The surface this nanobody covers on peanut conglutin is built from helices and their adjoining loops. Three methionines and an isoleucine form a hydrophobic patch, bordered by glutamines, acidic residues and an arginine.

The target sequence: MRRERGRQGDSSSCERQVDRVNLKPCEQHIMQRIMGEQEQYDSYDIRSTRSSDQQQRCCDELNEMENTQRCMCEALQQIMENQCDRLQDRQMVQQFKRELMNLPQQCNFRAPQRCDLDVSGGRC

The starting nanobody: EVQLVESGGGLVQPGRSLTLSCAASGFTISNKIMGWYRQAPGKQRELVAAILAEYILYADSVKGRFTISRDNAKNSIYLQMNSLRPEDTALYYCAARAIGSRKNYWGQGTQVTVSS

Co-folded model of the target and the binder:
Amino acid sequence: MRRERGRQGDSSSCERQVDRVNLKPCEQHIMQRIMGEQEQYDSYDIRSTRSSDQQQRCCDELNEMENTQRCMCEALQQIMENQCDRLQDRQMVQQFKRELMNLPQQCNFRAPQRCDLDVSGGRC
Amino acid sequence: EVQLVESGGGLVQPGRSLTLSCAASGFTISNKIMGWYRQAPGKQRELVAAILAEYILYADSVKGRFTISRDNAKNSIYLQMNSLRPEDTALYYCAARAIGSRKNYWGQGTQVTVSS
């Protein structure tokens, strides 16, 4: 499975960097975007989501890694893994993945190429 | 038939509490984004609180005073409103939407009036 191949041998250094940061603000930020979005960026959605506080905390945590751009995919995979058991609906999983792929740009990083977010043996 | 029926609104004095209820029928709320919105006269409808599974989101103006909850067995959500203020006066709506959808199903609303 892709998770087993990509994480055991190729990403052990990034796994350690990711393990040292607190990803909960990132998880909360993504859920706030999913739950607060109802219409295109009207002023109500911006205010009601309060995403700027959690977004900034998320970006700060990601920047604590030694090489955030190189380890971005592993960080996104860990965020997905942390939420996998809580995302019990297929539409919820797909929306979370969509928002998760937008996260690097929100923190002024490039989106990682070929980042596989099918984690937990494809359950997510 | 999809329906959302709010209840529990009324006239209360500042500092008092109310509990709003919203019963859903025609669909199961467990995998929907459920929420409370409010609209004061002359203002746009605004999100008050939303719940999806274990995740909860509050508007800043109500954090610490309002609590949203869900009872899947009764297919209902609730809004406990404590320490009510005159600025909480509004028509409160229950809303539901599928994950990934931009369209809400709306209830009829229940009026909350906070008057000194």
């Amino acid at each position: 499975m892709r998770r087993e191949r990509g994480r055991q041998g190729d990403s052990s250094s990034c796994e350690r960097q990711v393990d040292r940061v607190n990803l909960k603000p990132c998880e909360q930020h993504i859920m706030q975007r999913i739950m607060g979005e109802q219409e295109q960026y009207d002023s109500y959605d911006i205010r009601s989501t309060r995403s700027s506080d959690q977004q900034q905390r998320c970006c700060d945590e990601l920047n604590e890694m030694e090489n955030t751009q190189r380890c971005m995919c592993e960080a996104l995979q860990q965020i997905m893994e942390n939420q996998c058991d809580r995302l019990q609906d297929r539409q919820m999983v797909q929306q979370f993945k969509r928002e998760l792929m937008n996260l690097p740009q929100q923190c002024n990083f490039r989106a990682p190429q070929r980042c596989d977010l099918d984690v937990s043996g494809g359950r997510c | 038939e999809v329906q959302l029926v709010e209840s529990g609104g009324g006239l209360v004095q500042p500092g008092r509490s109310l509990t709003l209820s919203c019963a859903a029928s025609g669909f199961t709320i467990s995998n929907k984004i459920m929420g409370w919105y409010r609209q004061a006269p002359g203002k746009q409808r605004e999100l008050v609180a939303a719940i999806l599974a274990e995740y909860i989101l509050y508007a800043d103006s109500v954090k610490g005073r309002f609590t949203i909850s869900r009872d899947n067995a009764k297919n209902s959500i609730y809004l406990q409103m404590n320490s009510l203020r005159p600025e909480d006066t509004a028509l409160y709506y229950c809303a539901a939407r599928a994950i990934g959808s931009r369209k809400n199903y709306w209830g009829q609303g229940t009026q909350v009036t906070v008057s000194s």

Every structure and outcome here is computed rather than measured, with each substitution judged by how a model rates the predicted interface. Residues are numbered sequentially along each chain, not by an antibody scheme.

At the start, the binder's CDR2 lays L52, Y55 and L57 over the methionines, while its E54 forms a salt bridge with target R86. From CDR3, R97 hydrogen bonds to the target backbone. Each mutant is made from the working design, the best sequence up to that point, and compared with it.

Problem: What does R102H do in CDR3?

Solution: Predicted affinity holds level, so the working design stays. The arginine only grazes target E37, Q38 and E39, whereas histidine makes a backbone hydrogen bond with Q38 and leans on Y41 in the same loop. The pose shifts and binder L52 leaves target M35, so gains and losses may cancel.

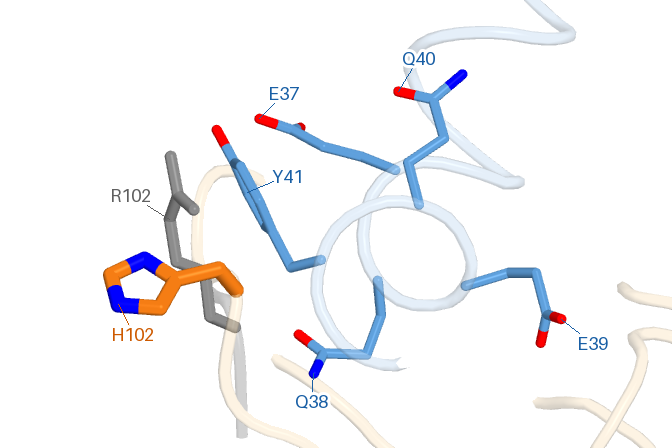
R102H beside target E37 to Y41, with the old side chain gray, the new one orange and target residues blue. In every panel, a dashed line is a polar contact in that particular model; the discussion ignores those that don't recur across predictions.

Problem: How does Y58Q fare in CDR2?

Solution: It ties in the prediction and is set aside. Neither tyrosine nor glutamine keeps a steady contact with the target, which probably explains the indifference, although the pose moves.

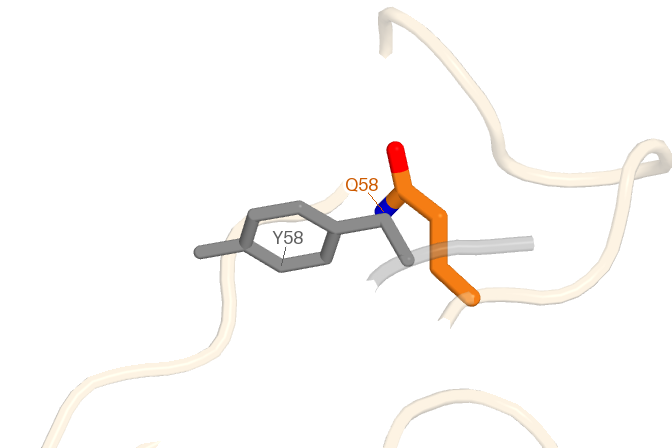
Y58Q, with no target residue near enough to draw.

Problem: What follows from A53G, which removes a methyl group from CDR2?

Solution: Predicted affinity rises sharply, and this mutant becomes the working design. Neither residue touches the target steadily, but the binder resettles. Its E54 gains a backbone hydrogen bond to target R86, and its Y55 trades a hydrogen bond to that arginine for contact with target Q83 and L87. Glycine's small size or backbone freedom may let the loop seat more closely.

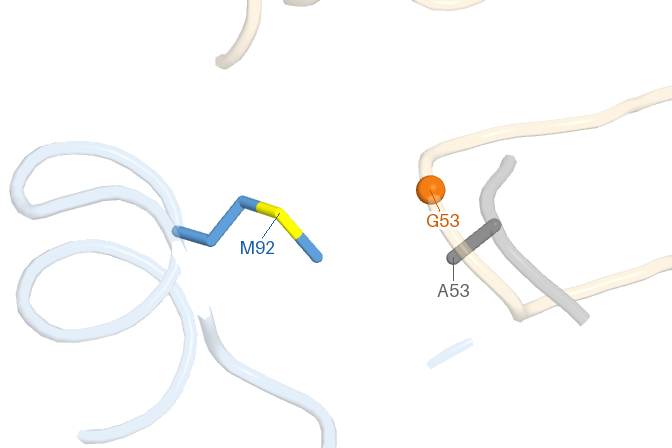
A53G near target M92.

Problem: What happens when I99V shortens a CDR3 side chain?

Solution: The mutant comes out behind in the prediction, and isoleucine stays. Valine meets the same target residues, Q91, M92 and Q95, so the local contacts do not explain it. The cost may lie in a shifted pose that separates binder I33 from target I34 and binder Y55 from target L87.

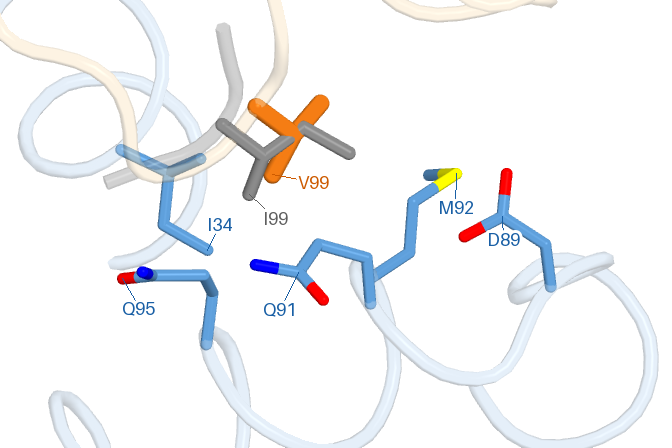
I99V among target I34, D89, Q91, M92 and Q95.

Problem: How about E54L/K103E, spanning CDR2 and CDR3?

Solution: The pair comes out ahead in the prediction, and both substitutions are carried forward. Leucine gives up the salt bridge to target R86 but keeps the backbone hydrogen bond and rests against target R86 and Q88, whose methylene groups offer nonpolar surface. At binder position 103, lysine touches target E39, while glutamate has no steady partner. Either substitution, or both, could be responsible.

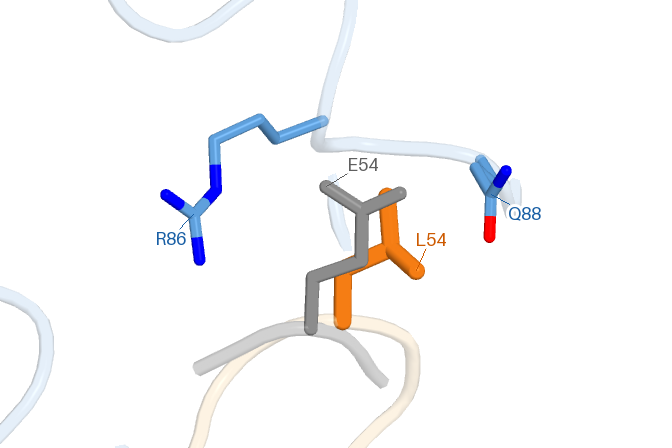
E54L beside target R86 and Q88.

Problem: What does G53A, restoring the original alanine, do in this setting?

Solution: Predicted affinity falls, so glycine remains. Alanine now touches target M92, where glycine has no steady contact, but binder Y55 loses its packing against target Q83. This supports the idea that the methyl group hinders the seating of CDR2.

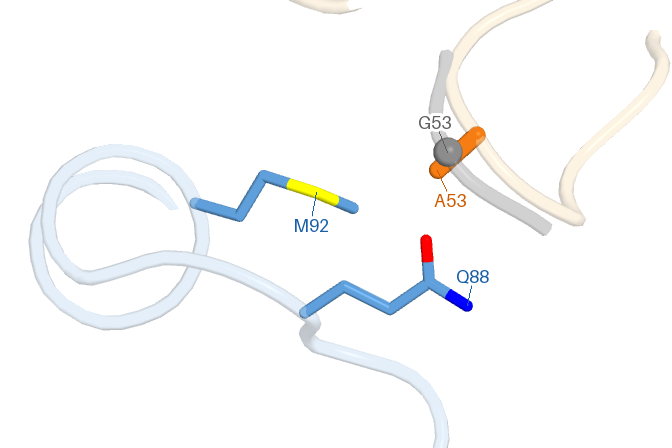
G53A near target Q88 and M92.

Problem: What does a larger ring, Y55W, do in CDR2?

Solution: It lands slightly behind in the prediction and is not kept. Tyrosine lies among target M31, M35, R86, L87 and M92 and hydrogen bonds to Q83. Tryptophan does likewise and also reaches target I34 and F96. However, binder L54 loses its backbone hydrogen bond to target R86 and its contact with Q88, suggesting that the bulk disturbs its neighbor.

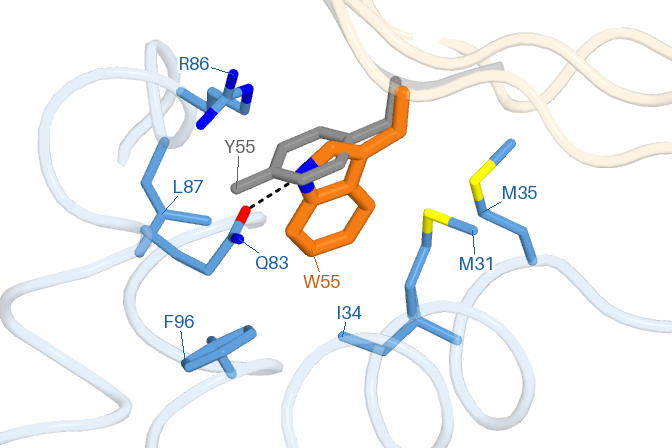
Y55W among target M31, I34, M35, Q83, R86, L87 and F96.

Problem: How does L54R, adding a positive charge to CDR2, turn out?

Solution: Predicted affinity falls steeply, and leucine stays. Arginine still lies against target R86 and Q88 and hydrogen bonds to the backbone of D85 and R86, but binder Y55 loses its hold on target Q83. Placing one arginine beside another may be unfavorable and may unsettle the loop.

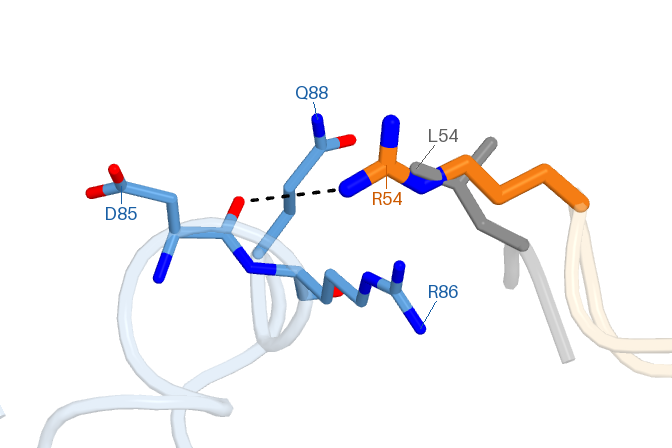
L54R beside target D85, R86 and Q88.

Problem: Does moving a side-chain branch in CDR2, with L52I, matter?

Solution: The prediction is essentially unchanged, and leucine is retained. Both isomers touch target M35 and M92, so this part of the patch seems to accept either hydrophobic shape.

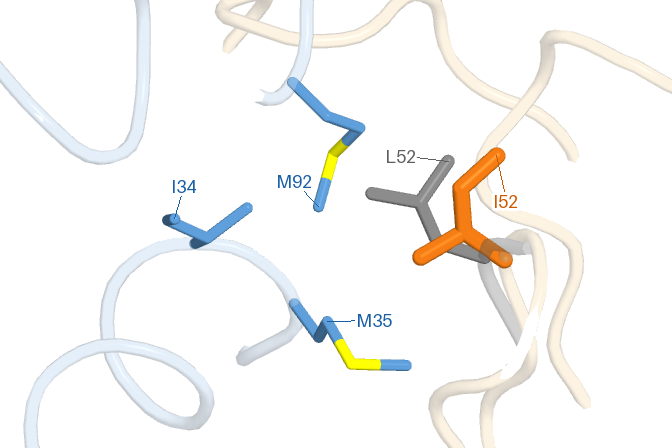
L52I near target I34, M35 and M92.

Problem: What if Y55E swaps the CDR2 ring for an acid?

Solution: This mutant comes out far behind in the prediction and is dropped. Glutamate forms a salt bridge with target R86 and still meets M31 and M35, but loses the tyrosine's contacts with Q83, L87 and M92. An ion pair probably cannot repay the loss of the ring and the cost of holding a charge against methionines.

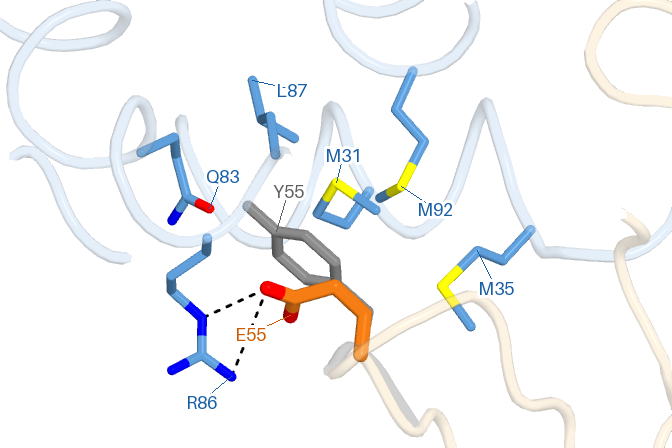
Y55E among target M31, M35, Q83, R86, L87 and M92.

Problem: What comes of L52Y/Y55D, both in CDR2?

Solution: Predicted affinity falls, and neither substitution is kept. Tyrosine at binder position 52 keeps the leucine's contact with target M92 and adds hydrogen bonds to D89 and Q91, but leaves M35. Aspartate pairs with target R86 while losing Q83 and L87. The missing ring at 55 is a plausible cause, though the two effects cannot be separated.

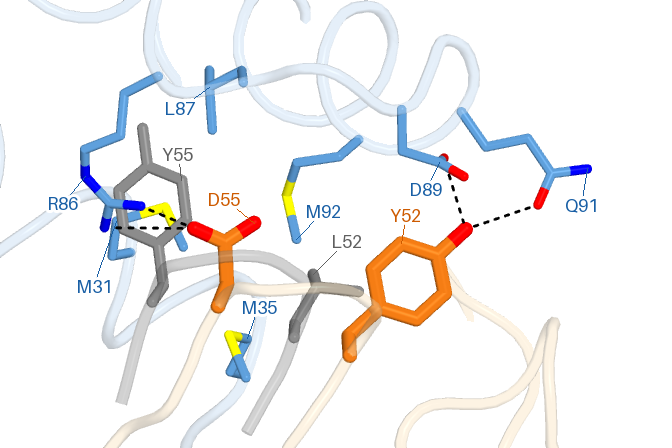
L52Y/Y55D with target M31, M35, R86, L87, D89, Q91 and M92.

Problem: How do the neighboring substitutions L54D/Y55W perform?

Solution: They trail the working design in the prediction, so it stands. Aspartate makes a salt bridge to target R86 but lacks the leucine's contact with Q88, while tryptophan again reaches target I34 and F96. The pose shifts, and binder R97 loses hydrogen bonds to the backbone of target I34 and G36, which may outweigh the gains.

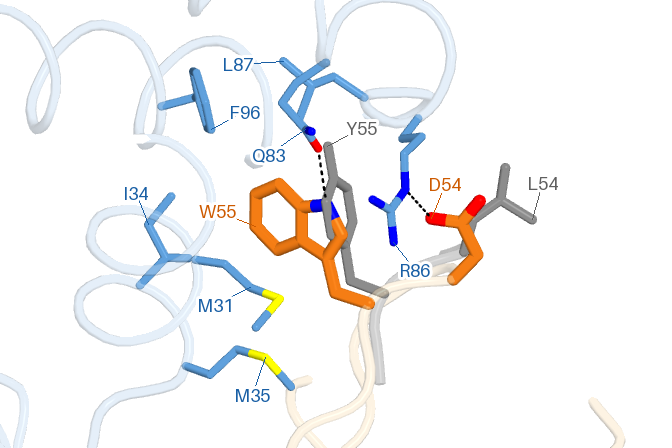
L54D/Y55W with target M31, I34, M35, Q83, R86, L87 and F96.

Problem: What about L54M, one hydrophobic residue for another?

Solution: Computed affinity falls, and leucine stays. Methionine preserves the backbone hydrogen bond and contact with target R86 but misses Q88, and binder Y55 no longer lies against target Q83. Leucine's branched shape may fit this edge better than a flexible, unbranched chain.

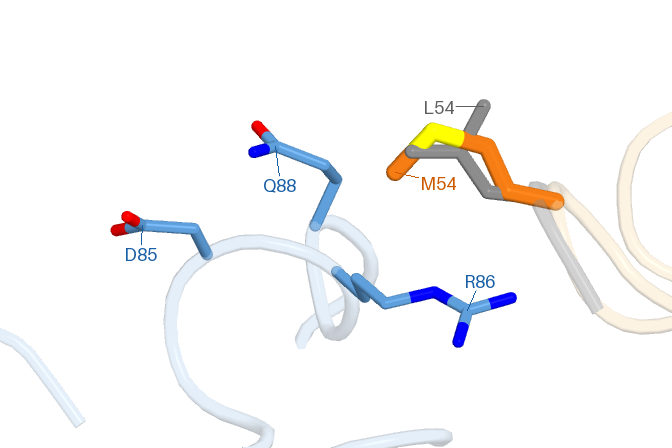
L54M beside target D85, R86 and Q88.

Problem: Where does L54Q/Y55W, an amide beside the larger ring, end up?

Solution: It comes out behind in the prediction and is discarded. Glutamine touches target R86 but has neither the leucine's backbone hydrogen bond nor its contact with target Q88. Tryptophan makes the same contacts as in Y55W alone. Since that mutant slips only slightly, glutamine may add a cost of its own.

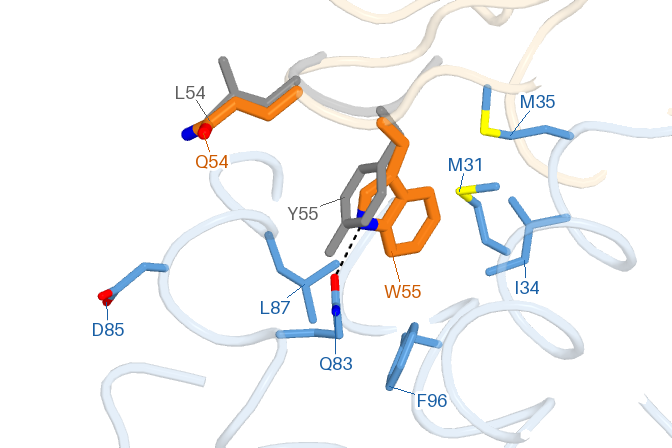
L54Q/Y55W with target M31, I34, M35, Q83, D85, L87 and F96.

Problem: What happens when Y55F removes just the hydroxyl?

Solution: Predicted affinity rises slightly, and the substitution joins the working design. Phenylalanine gives up the hydrogen bond and contact with target Q83 but stays against M31, M35, R86, L87 and M92. The ring appears to do the work, and the hydroxyl may not earn its place in such nonpolar surroundings.

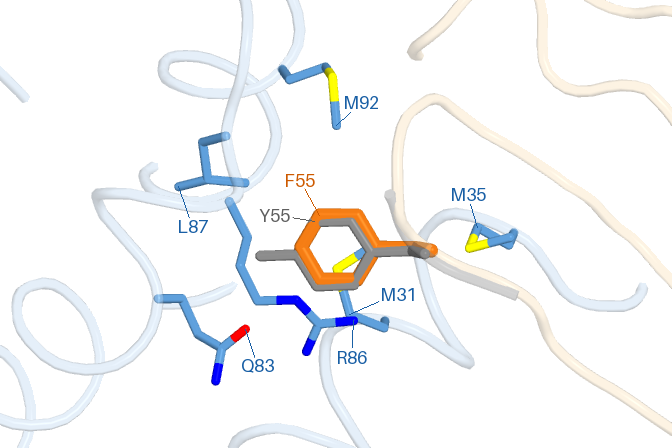
Y55F among target M31, M35, Q83, R86, L87 and M92.

Problem: How does R102L, removing a CDR3 charge, compare?

Solution: The prediction is about even, so arginine stays. In the working design it lies against target Q38 and Y41, whereas leucine meets target Q38, I46 and R47. Together with the histidine result, this suggests a tolerant position.

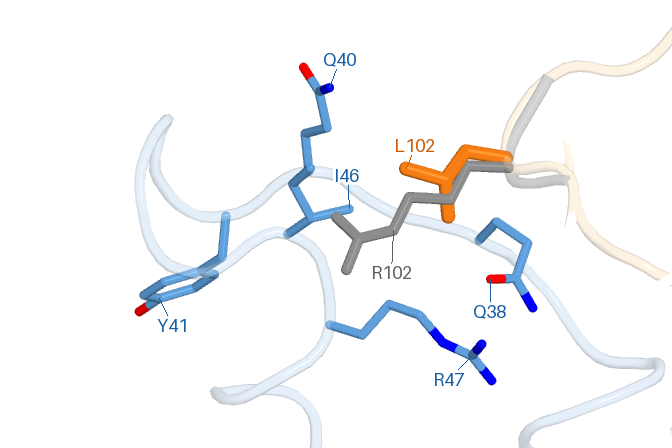
R102L near target Q38, Q40, Y41, I46 and R47.

Problem: What does N31L do in CDR1?

Solution: Predicted affinity hardly moves, and asparagine is retained. It only brushes target D89 and Q91, while leucine settles against D89. A hydrophobic side chain probably has little to gain from an acidic partner.

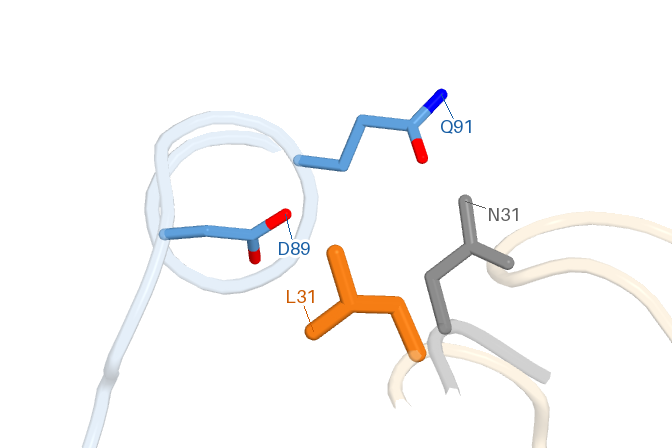
N31L beside target D89 and Q91.

The best design overall carries A53G/E54L/Y55F/K103E. It comes out far ahead of the start in the prediction, and its interface is modelled with confidence.

Its sequence: EVQLVESGGGLVQPGRSLTLSCAASGFTISNKIMGWYRQAPGKQRELVAAILGLFILYADSVKGRFTISRDNAKNSIYLQMNSLRPEDTALYYCAARAIGSRENYWGQGTQVTVSS

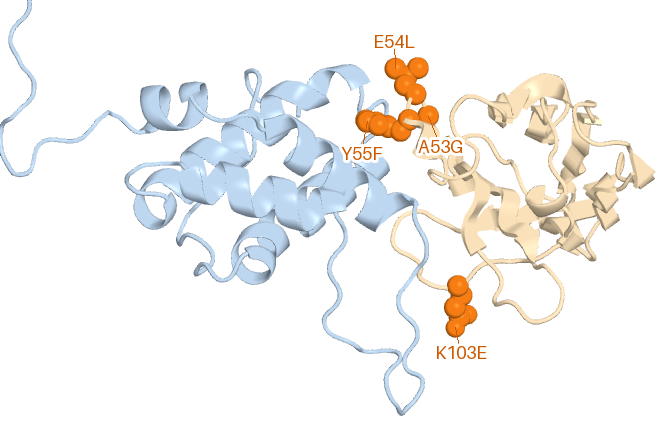
The final complex, with the target pale blue, the binder pale orange and side chains that differ from the start as orange spheres.

The predictions favor a binder that covers target M31, M35 and M92 with a hydrophobic CDR2. Binder position 55 does best with an aromatic ring, phenylalanine slightly ahead of tyrosine and tryptophan slightly behind it. Glycine is preferred at 53 and leucine at 54, while 52 accepts leucine or isoleucine. In CDR3, isoleucine beats valine at 99, beside target Q91 and Q95. Binder I33 and L57 add nonpolar contact and R97 hydrogen bonds to the target backbone, though no mutant tests them. Binder positions 31, 58 and 102 tolerate the substitutions tried.

The predictions disfavor an acid at binder position 55, arginine or methionine at 54, and alanine at 53. They also argue against trading hydrophobic fit for a salt bridge to target R86, since every mutant that makes that exchange comes out behind.